Mutating an antibody Fv against a Hyphomicrobiales lysozyme

The antibody covers a largely helical surface of a lysozyme from Hyphomicrobiales. Small alanine and glycine residues lie there among charged side chains, offering both nonpolar surface and accessible backbone. All structures and effects described here come from a structural model and are plausible predictions, unverified by experiment.

Target sequence: MRKCLAAPDAVPDKPYVAFLSLSYNIGTGAFCGSTVARRANAGDFRGACNAIPMWNRAGGQVVPGLINRRADEQRLCLEGTR

Starting design: VH: QVQLQESGPGLVKPSETLSLTCTVSGGSISGGGSNWGWIRQPPGKGLEWIGSIYPGGGTYYNPSLKSRVTISVDTSKNQFSLKMNSMTAADTAVYYCARLEFLRSKLRPNLAFPVIAYWGQGTLVTVSS VL: QSALTQPPSVSGAPGQRVAISCTGSSANIGDGKNLHWYQQLPRTAPKLLIYGSSNRPSGVPDRFSGSQSGTSASLVITGLQPEDEADYFCQSYDSDHEQRVFGTGTKVTVL

Here is the predicted structure of the unmutated complex.
Amino acid sequence: MRKCLAAPDAVPDKPYVAFLSLSYNIGTGAFCGSTVARRANAGDFRGACNAIPMWNRAGGQVVPGLINRRADEQRLCLEGTR
Amino acid sequence: QVQLQESGPGLVKPSETLSLTCTVSGGSISGGGSNWGWIRQPPGKGLEWIGSIYPGGGTYYNPSLKSRVTISVDTSKNQFSLKMNSMTAADTAVYYCARLEFLRSKLRPNLAFPVIAYWGQGTLVTVSS
Amino acid sequence: QSALTQPPSVSGAPGQRVAISCTGSSANIGDGKNLHWYQQLPRTAPKLLIYGSSNRPSGVPDRFSGSQSGTSASLVITGLQPEDEADYFCQSYDSDHEQRVFGTGTKVTVL
Repeated sequence: MRKCLAAPDAVPDKPYVAFLSLSYNIGTGAFCGSTVARRANAGDFRGACNAIPMWNRAGGQVVPGLINRRADEQRLCLEGTR
Repeated sequence: QVQLQESGPGLVKPSETLSLTCTVSGGSISGGGSNWGWIRQPPGKGLEWIGSIYPGGGTYYNPSLKSRVTISVDTSKNQFSLKMNSMTAADTAVYYCARLEFLRSKLRPNLAFPVIAYWGQGTLVTVSS
Repeated sequence: QSALTQPPSVSGAPGQRVAISCTGSSANIGDGKNLHWYQQLPRTAPKLLIYGSSNRPSGVPDRFSGSQSGTSASLVITGLQPEDEADYFCQSYDSDHEQRVFGTGTKVTVL
């Protein structure tokens, strides 16, 4: 996950944990190419948090369990952007 | 202290490719926490963002220039470069290389802001026949 | 593409207060956290002056201050000094277009 980020030590703690949880679940290759990583690298951490719910599929299909996990990750992420 | 120096030709013919290099000293180009970028300023006019590159190779370009611009890094020489194709008289400007950094808020240390922290001295590029 | 709008020039006598506006839209100024100011002294490269609307980096005098409200930001110079004669540029980040945008620039003249 850190290799996908321009300034991993500048990421606030709660967004960092949320990004780590997401990256672990979807894989580092997918995270590096994600809108989440792109927005985080621009310093738009709130926008990065709001992109987390896009990752709700497995095998090309929406998975309800991933929807719930993404919502929890997003909520944690947004708490660190206020 | 990180220092940046542009090098390359001061004169380019119309339709040709501009090639500029920025040499980084006082720090490593591969270090975390920094992005490397190019900005230009036509004589007597304002500033225009060209683009940037991460040490990991991700590039971000001004959409109006994207089709003509390539930014690359040479870590062995501690340099990054700008290539801009199809130059015209409108591209005459001072070109700056830059280091972008995240700076933390003093009042709220968990907040960090992406800024253009260090600028090269600039090099004038004139496009003329 | 779209630039942030600044007055072309402002002037003041030594010791006076001048203010420089930077006007944009919700798409490029937003909450102002990514709004920065650069000072460009004659024949030199720009230098970071204010970041995140109101933060001063080390070495910048406290007579320089910044603020933001709605789609506008302001740089204020109090106790104006001859060395403050320069061009001043605001800069923001437009996340919709993933682009850094600069203001049109303001020349400060010290009378």

Numbering runs sequentially along each chain and follows no antibody convention. At the start, heavy F102 in CDR-H3 rests against target A7, A10, G43 and F45. Heavy Y60 lies against target R38, which also forms a salt bridge with light E98. Each variant is made from the current lead, the best design so far, and compared with it.

1. The heavy chain takes Y to D at position 54 in CDR-H2 and R to N at position 104 in CDR-H3. The tyrosine touches target A6, and the arginine hydrogen-bonds to the backbone of target D9. The pair is predicted to impair binding and is dropped. The model cannot place this variant reliably, so its contacts are unknown. Replacing an aromatic ring with a charge beside an alanine may be costly, but either mutation could be responsible.

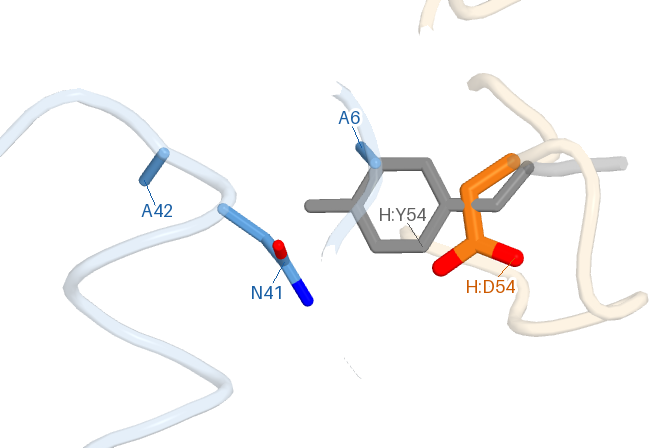
Heavy Y to D at position 54, overlaid on the earlier design's pose near target A6, N41 and A42, with the old side chain gray, the new one orange and target residues blue. These views use one predicted model apiece and draw its polar contacts as dashes; the discussion ignores those that don't recur across predictions.

2. This variant combines heavy N to S at position 35 in CDR-H1 with heavy R to K at position 104. The asparagine grazes target A6 and N41, while the arginine bonds to the target D9 backbone. Predicted binding is about the same, so the starting design remains the current lead. The serine grazes only A6 and the lysine has no lasting contact, suggesting that the arginine's hydrogen bond is dispensable.

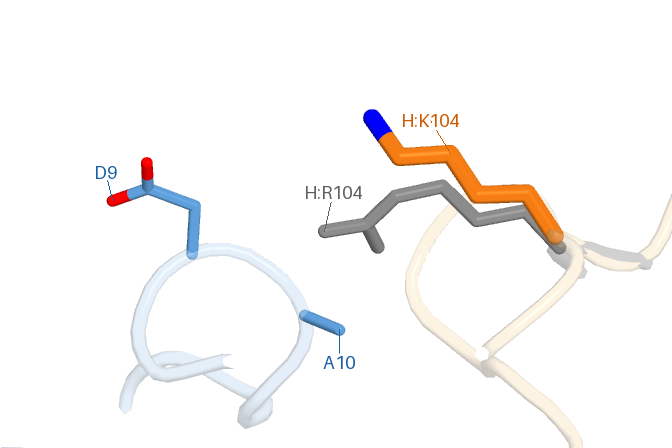
Heavy R to K at position 104, with target D9 and A10.

3. In CDR-H3, the heavy chain takes A to K at position 112 and P to L at position 114. The alanine only brushes target A10 and F45, and the proline sits against target G43. Together the mutations are computed to be strongly favorable, and the variant becomes the current lead. The lysine packs against A10, and the leucine covers target A42 as well as G43. Heavy T59 and Y60 gain hydrogen bonds with target R38, heavy L111 meets target T81, and heavy R104 loses its bond. Fuller coverage of small target residues may reseat the whole interface, though the credit cannot be divided between the mutations.

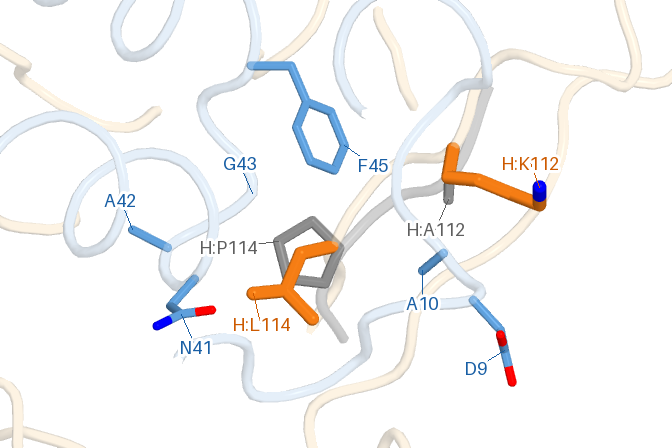
Heavy A to K at position 112 and P to L at position 114, with target residues including A10, A42 and G43.

4. Heavy L to I at position 111 alters a CDR-H3 residue lying against target T81 and R82. The change is computed to be unfavorable, and leucine stays. Isoleucine touches the same two residues, so the contacts do not explain the result. Its branch closer to the backbone may suit this loop less well.

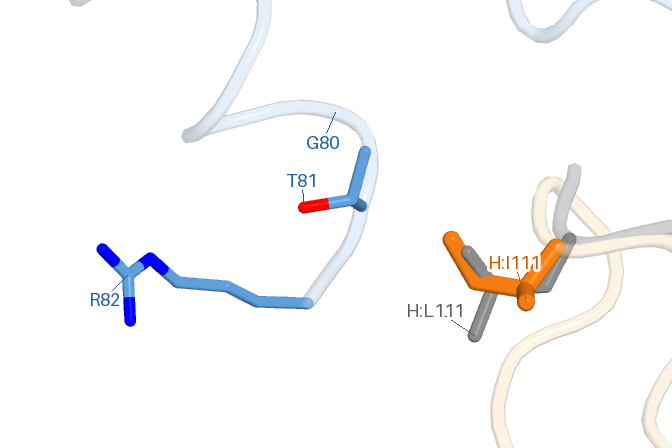
Heavy L to I at position 111, with target G80, T81 and R82.

5. Heavy I to F at position 116 enlarges a CDR-H3 residue that has no persistent contact with the target. Computed binding hardly changes, and the mutation is not kept. Phenylalanine finds no stable partner either. Heavy L114 loses contact with target A42, and light D31 loses a salt bridge to target R46, without evident net cost.

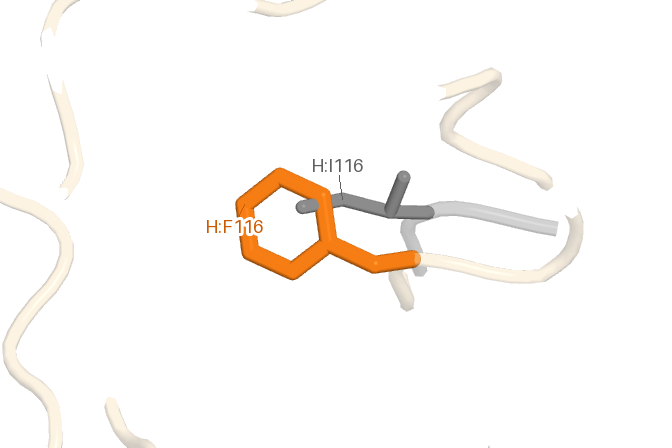
Heavy I to F at position 116, with no target residue near enough to draw.

6. Heavy Y to F at position 54 comes with light D to A at position 31 in CDR-L1. The tyrosine now touches target A6 and N41 and hydrogen-bonds to N41, while the aspartate pairs with target R46. The combination is computed to be roughly neutral, leaving the current lead in place. Phenylalanine keeps both packing contacts without the bond, and alanine scarcely reaches R46. New salt bridges, from light K33 to target D44 and light D96 to target R39, may offset the losses.

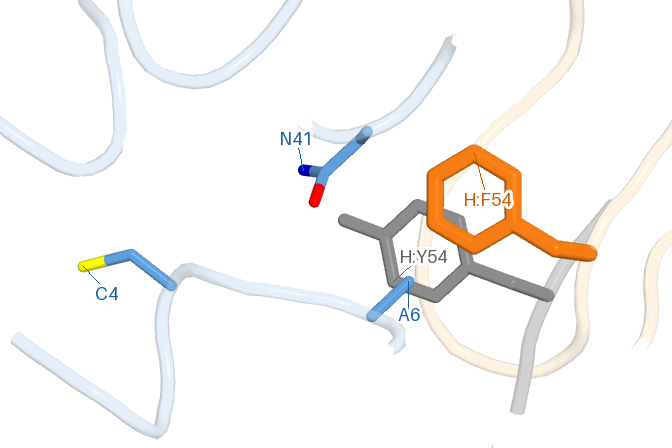
Heavy Y to F at position 54, with target C4, A6 and N41.

7. Heavy L to R at position 114 replaces the leucine over target A42 and G43. This is predicted to impair binding severely, so leucine is retained. No dependable bound arrangement emerges. Alanine and glycine offer no countercharge, which probably makes this patch a poor place to bury a long, charged side chain.

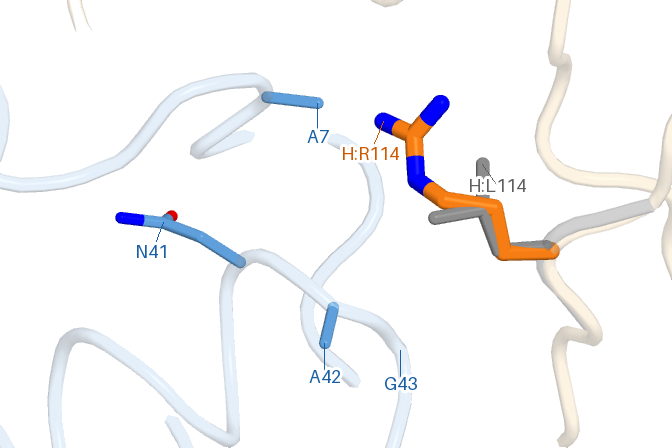
Heavy L to R at position 114, with target A7, N41, A42 and G43.

8. Heavy N to Y at position 110 in CDR-H3 is paired with light N to D at position 28 in CDR-L1. The heavy asparagine touches target P12 and D13 and bonds to the D13 backbone, whereas the light one has no regular target partner. The variant is predicted to improve binding, and both mutations enter the current lead. The tyrosine lies against target G80 and R82 and hydrogen-bonds to the R82 backbone, while light E98 gains packing against target R38. Light D28 still has no regular partner, so the tyrosine's hold on the target's C-terminal end is the likelier cause, although it is not tested alone.

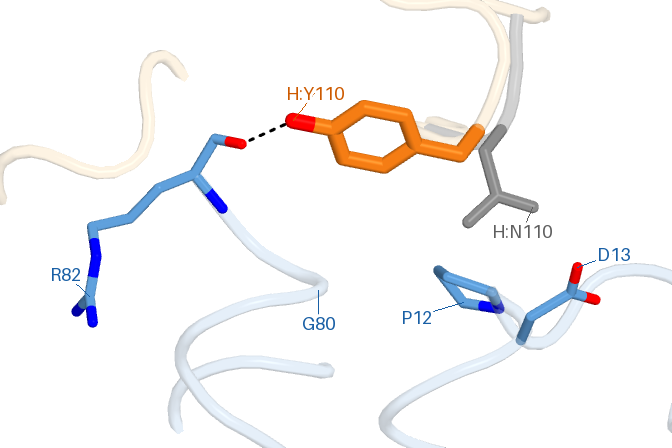
Heavy N to Y at position 110, with target P12, D13, G80 and R82.

9. Heavy F to S at position 102 changes the residue spanning target A7, A10, G43 and F45. The computed effect is strongly unfavorable, and phenylalanine stays. Serine holds none of these contacts. Heavy Y60 also loses its packing against target A42, as does heavy R108 against target R82. The ring appears to anchor the antibody on a nonpolar patch that a small polar side chain cannot cover.

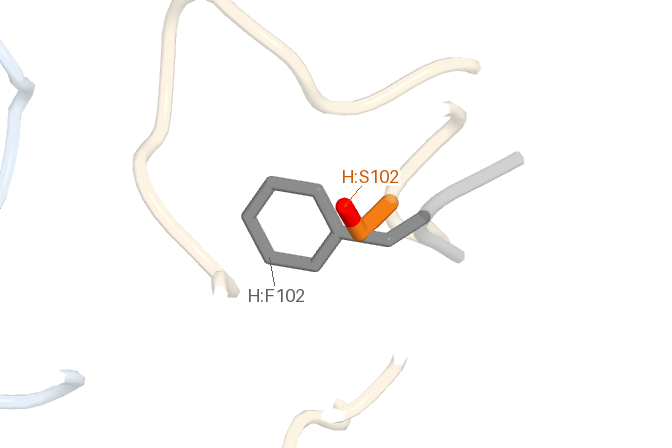
Heavy F to S at position 102, with the old binder overlaid on the new pose and no target residue near enough to draw.

10. In CDR-H1, heavy G to F at position 33 adds a ring where glycine skims target A6 and A7. Predicted binding is essentially unchanged, and the current lead stands. The ring settles against A7, but heavy L114 loses contact with target A42, so one contact may simply be traded for another.

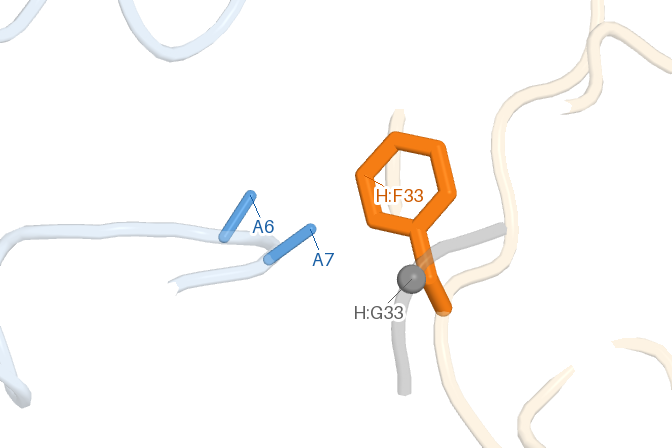
Heavy G to F at position 33, with target A6 and A7.

11. In CDR-L3, the light chain takes Y to D at position 93 and S to H at position 95. The tyrosine rests on target A42 and D44, and the serine touches target R39 and hydrogen-bonds to D44. These mutations are predicted to impair binding greatly, and neither is kept. The variant's placement is too uncertain to assign contacts. Aspartate might repel D44, and histidine might crowd the serine's site, but their effects cannot be separated.

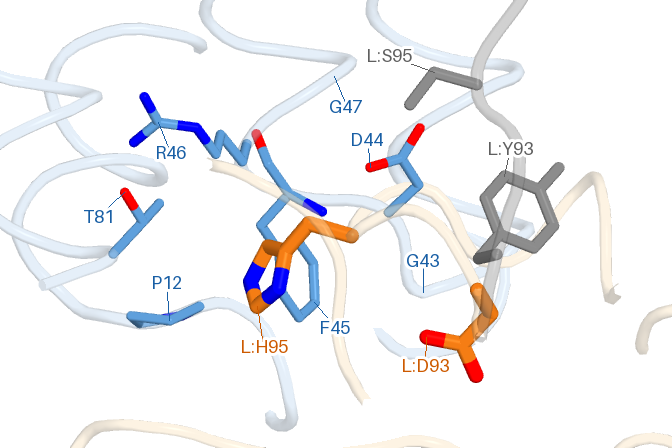
Light Y to D at position 93 and S to H at position 95, overlaid on the earlier design's pose near target residues including G43, D44 and R46.

12. The heavy chain takes Y to L at position 54 and K to H at position 112. The tyrosine touches target A6 and N41, bonding to N41, and the lysine touches target A10 and bonds to the target D9 backbone. The computed result is about even, so neither mutation is adopted. Leucine keeps the N41 packing, while histidine lies against A10 and bonds to its backbone. Heavy G33 and N35 gain bonds to the backbone of target A6 and N41, respectively, and heavy L111 releases target R82. Both sites seem to tolerate substitutes that preserve some packing.

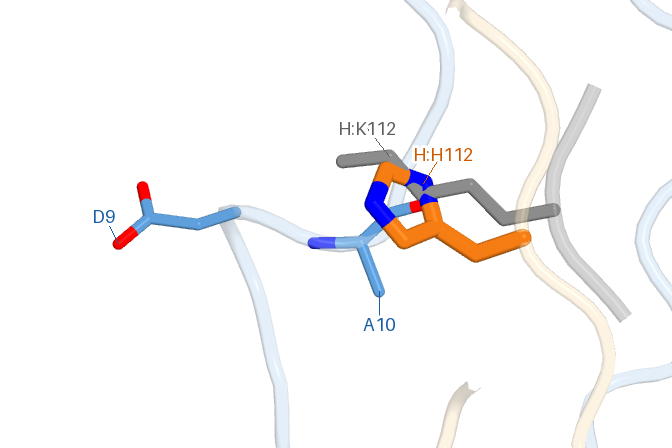
Heavy K to H at position 112, with target D9 and A10.

13. Light D to T at position 31 replaces the aspartate that lies against target R46 and forms a salt bridge with it. The mutation is computed to make little difference and is set aside. Threonine only brushes R46, and heavy L111 again loses contact with target R82. The bridge probably contributes little, as is common where water competes for surface charges.

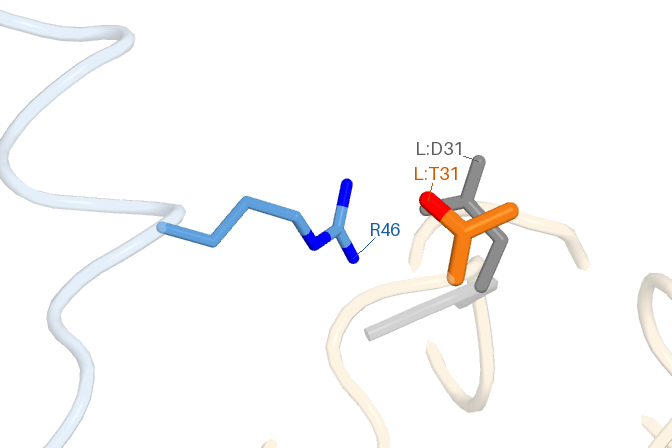
Light D to T at position 31, with target R46.

14. Heavy L to S at position 111 revisits the leucine against target T81 and R82. Binding is predicted to be sharply impaired, and the current lead keeps its leucine. Serine makes only glancing contact with R82, and neighboring heavy Y110 loses its bond to the R82 backbone. Taken with the isoleucine result, this suggests that both nonpolar bulk and shape matter here.

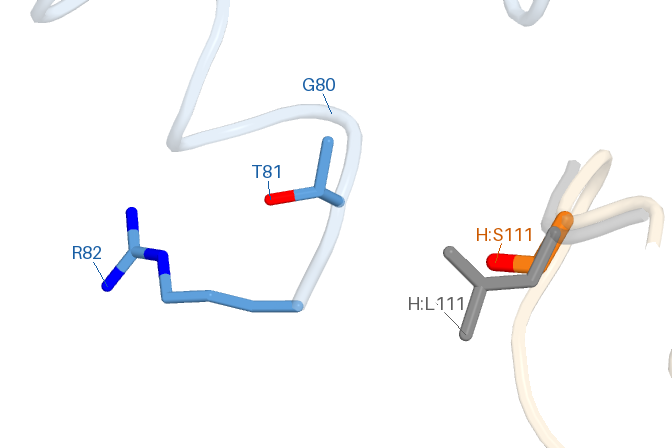
Heavy L to S at position 111, with target G80, T81 and R82.

15. Heavy G to L at position 58 adds a side chain at a CDR-H2 site with no sustained target contact. This is computed to be favorable, and the variant becomes the current lead. Leucine rests against target N41, and heavy Y60 gains a hydrogen bond to the target A42 backbone, although heavy L111 slips off target R82. The added packing may steady CDR-H2 against this helix.

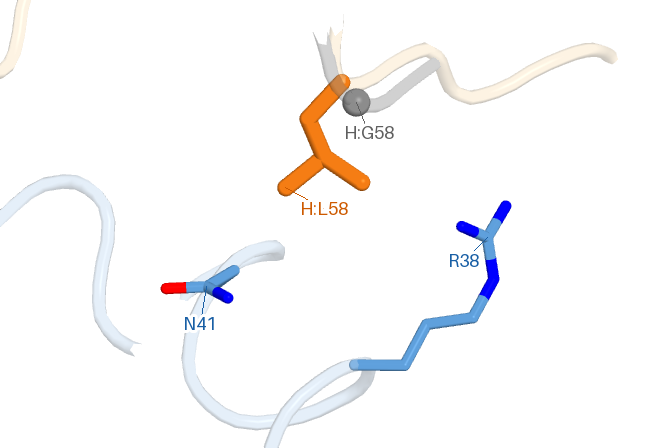
Heavy G to L at position 58, with target R38 and N41.

16. The light chain takes S to R at position 95 and D to T at position 96. The serine hydrogen-bonds to target D44, and the aspartate forms a salt bridge with target R39. Predicted binding stays about level, so the current lead is unchanged. Arginine forms a salt bridge with D44 and touches target R39 and G47, while threonine has no stable contact. Heavy L111 regains target R82, and heavy L114 loses target A42. The new bridge may be offset by the lost one and by repulsion from R39.

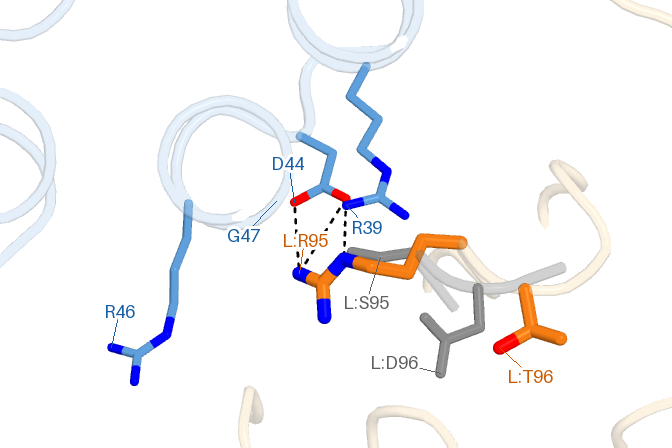
Light S to R at position 95 and D to T at position 96, with target R39, D44, R46 and G47.

The best design overall is variant 15, predicted to bind far better than the start. It carries heavy G to L at position 58, N to Y at position 110, A to K at position 112 and P to L at position 114, plus light N to D at position 28.

Final design: VH: QVQLQESGPGLVKPSETLSLTCTVSGGSISGGGSNWGWIRQPPGKGLEWIGSIYPGGLTYYNPSLKSRVTISVDTSKNQFSLKMNSMTAADTAVYYCARLEFLRSKLRPYLKFLVIAYWGQGTLVTVSS VL: QSALTQPPSVSGAPGQRVAISCTGSSADIGDGKNLHWYQQLPRTAPKLLIYGSSNRPSGVPDRFSGSQSGTSASLVITGLQPEDEADYFCQSYDSDHEQRVFGTGTKVTVL

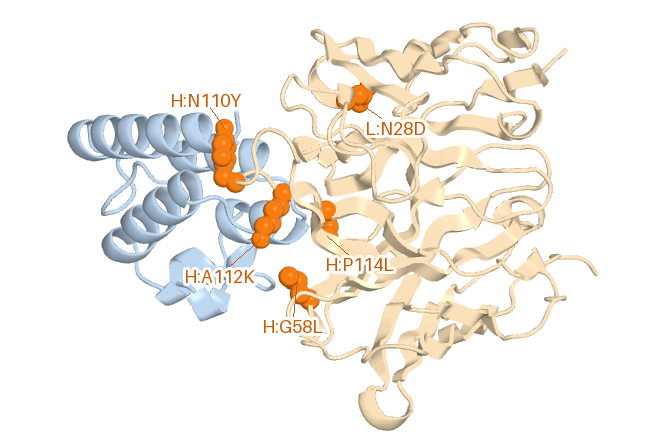
The whole final complex, with the target pale blue, the binder pale orange and side chains that differ from the start as orange spheres.

Against this target, the predictions favor nonpolar coverage from CDR-H3: phenylalanine at heavy 102 over target A7, A10, G43 and F45, leucine at heavy 114 over target A42 and G43, and leucine at heavy 111 against target T81. Heavy Y110 and K112 add packing and hydrogen bonds to the target backbone, although each arrives with another mutation, and histidine also appears acceptable at 112.

Around this core, the model favors leucine at heavy 58 against target N41, with heavy Y60 bonding to the nearby backbone. Heavy 54 appears to accept several bulky, uncharged side chains. Light Y93 and S95 are a sound choice beside target D44, while changes to the salt bridges at light 31 and 96 make little predicted difference in the variants tried.

The predictions argue against serine at heavy 102 or 111, isoleucine at heavy 111 and arginine at heavy 114. Less certainly, because the evidence comes from paired mutations, they also disfavor aspartate in place of the tyrosines at heavy 54 and light 93.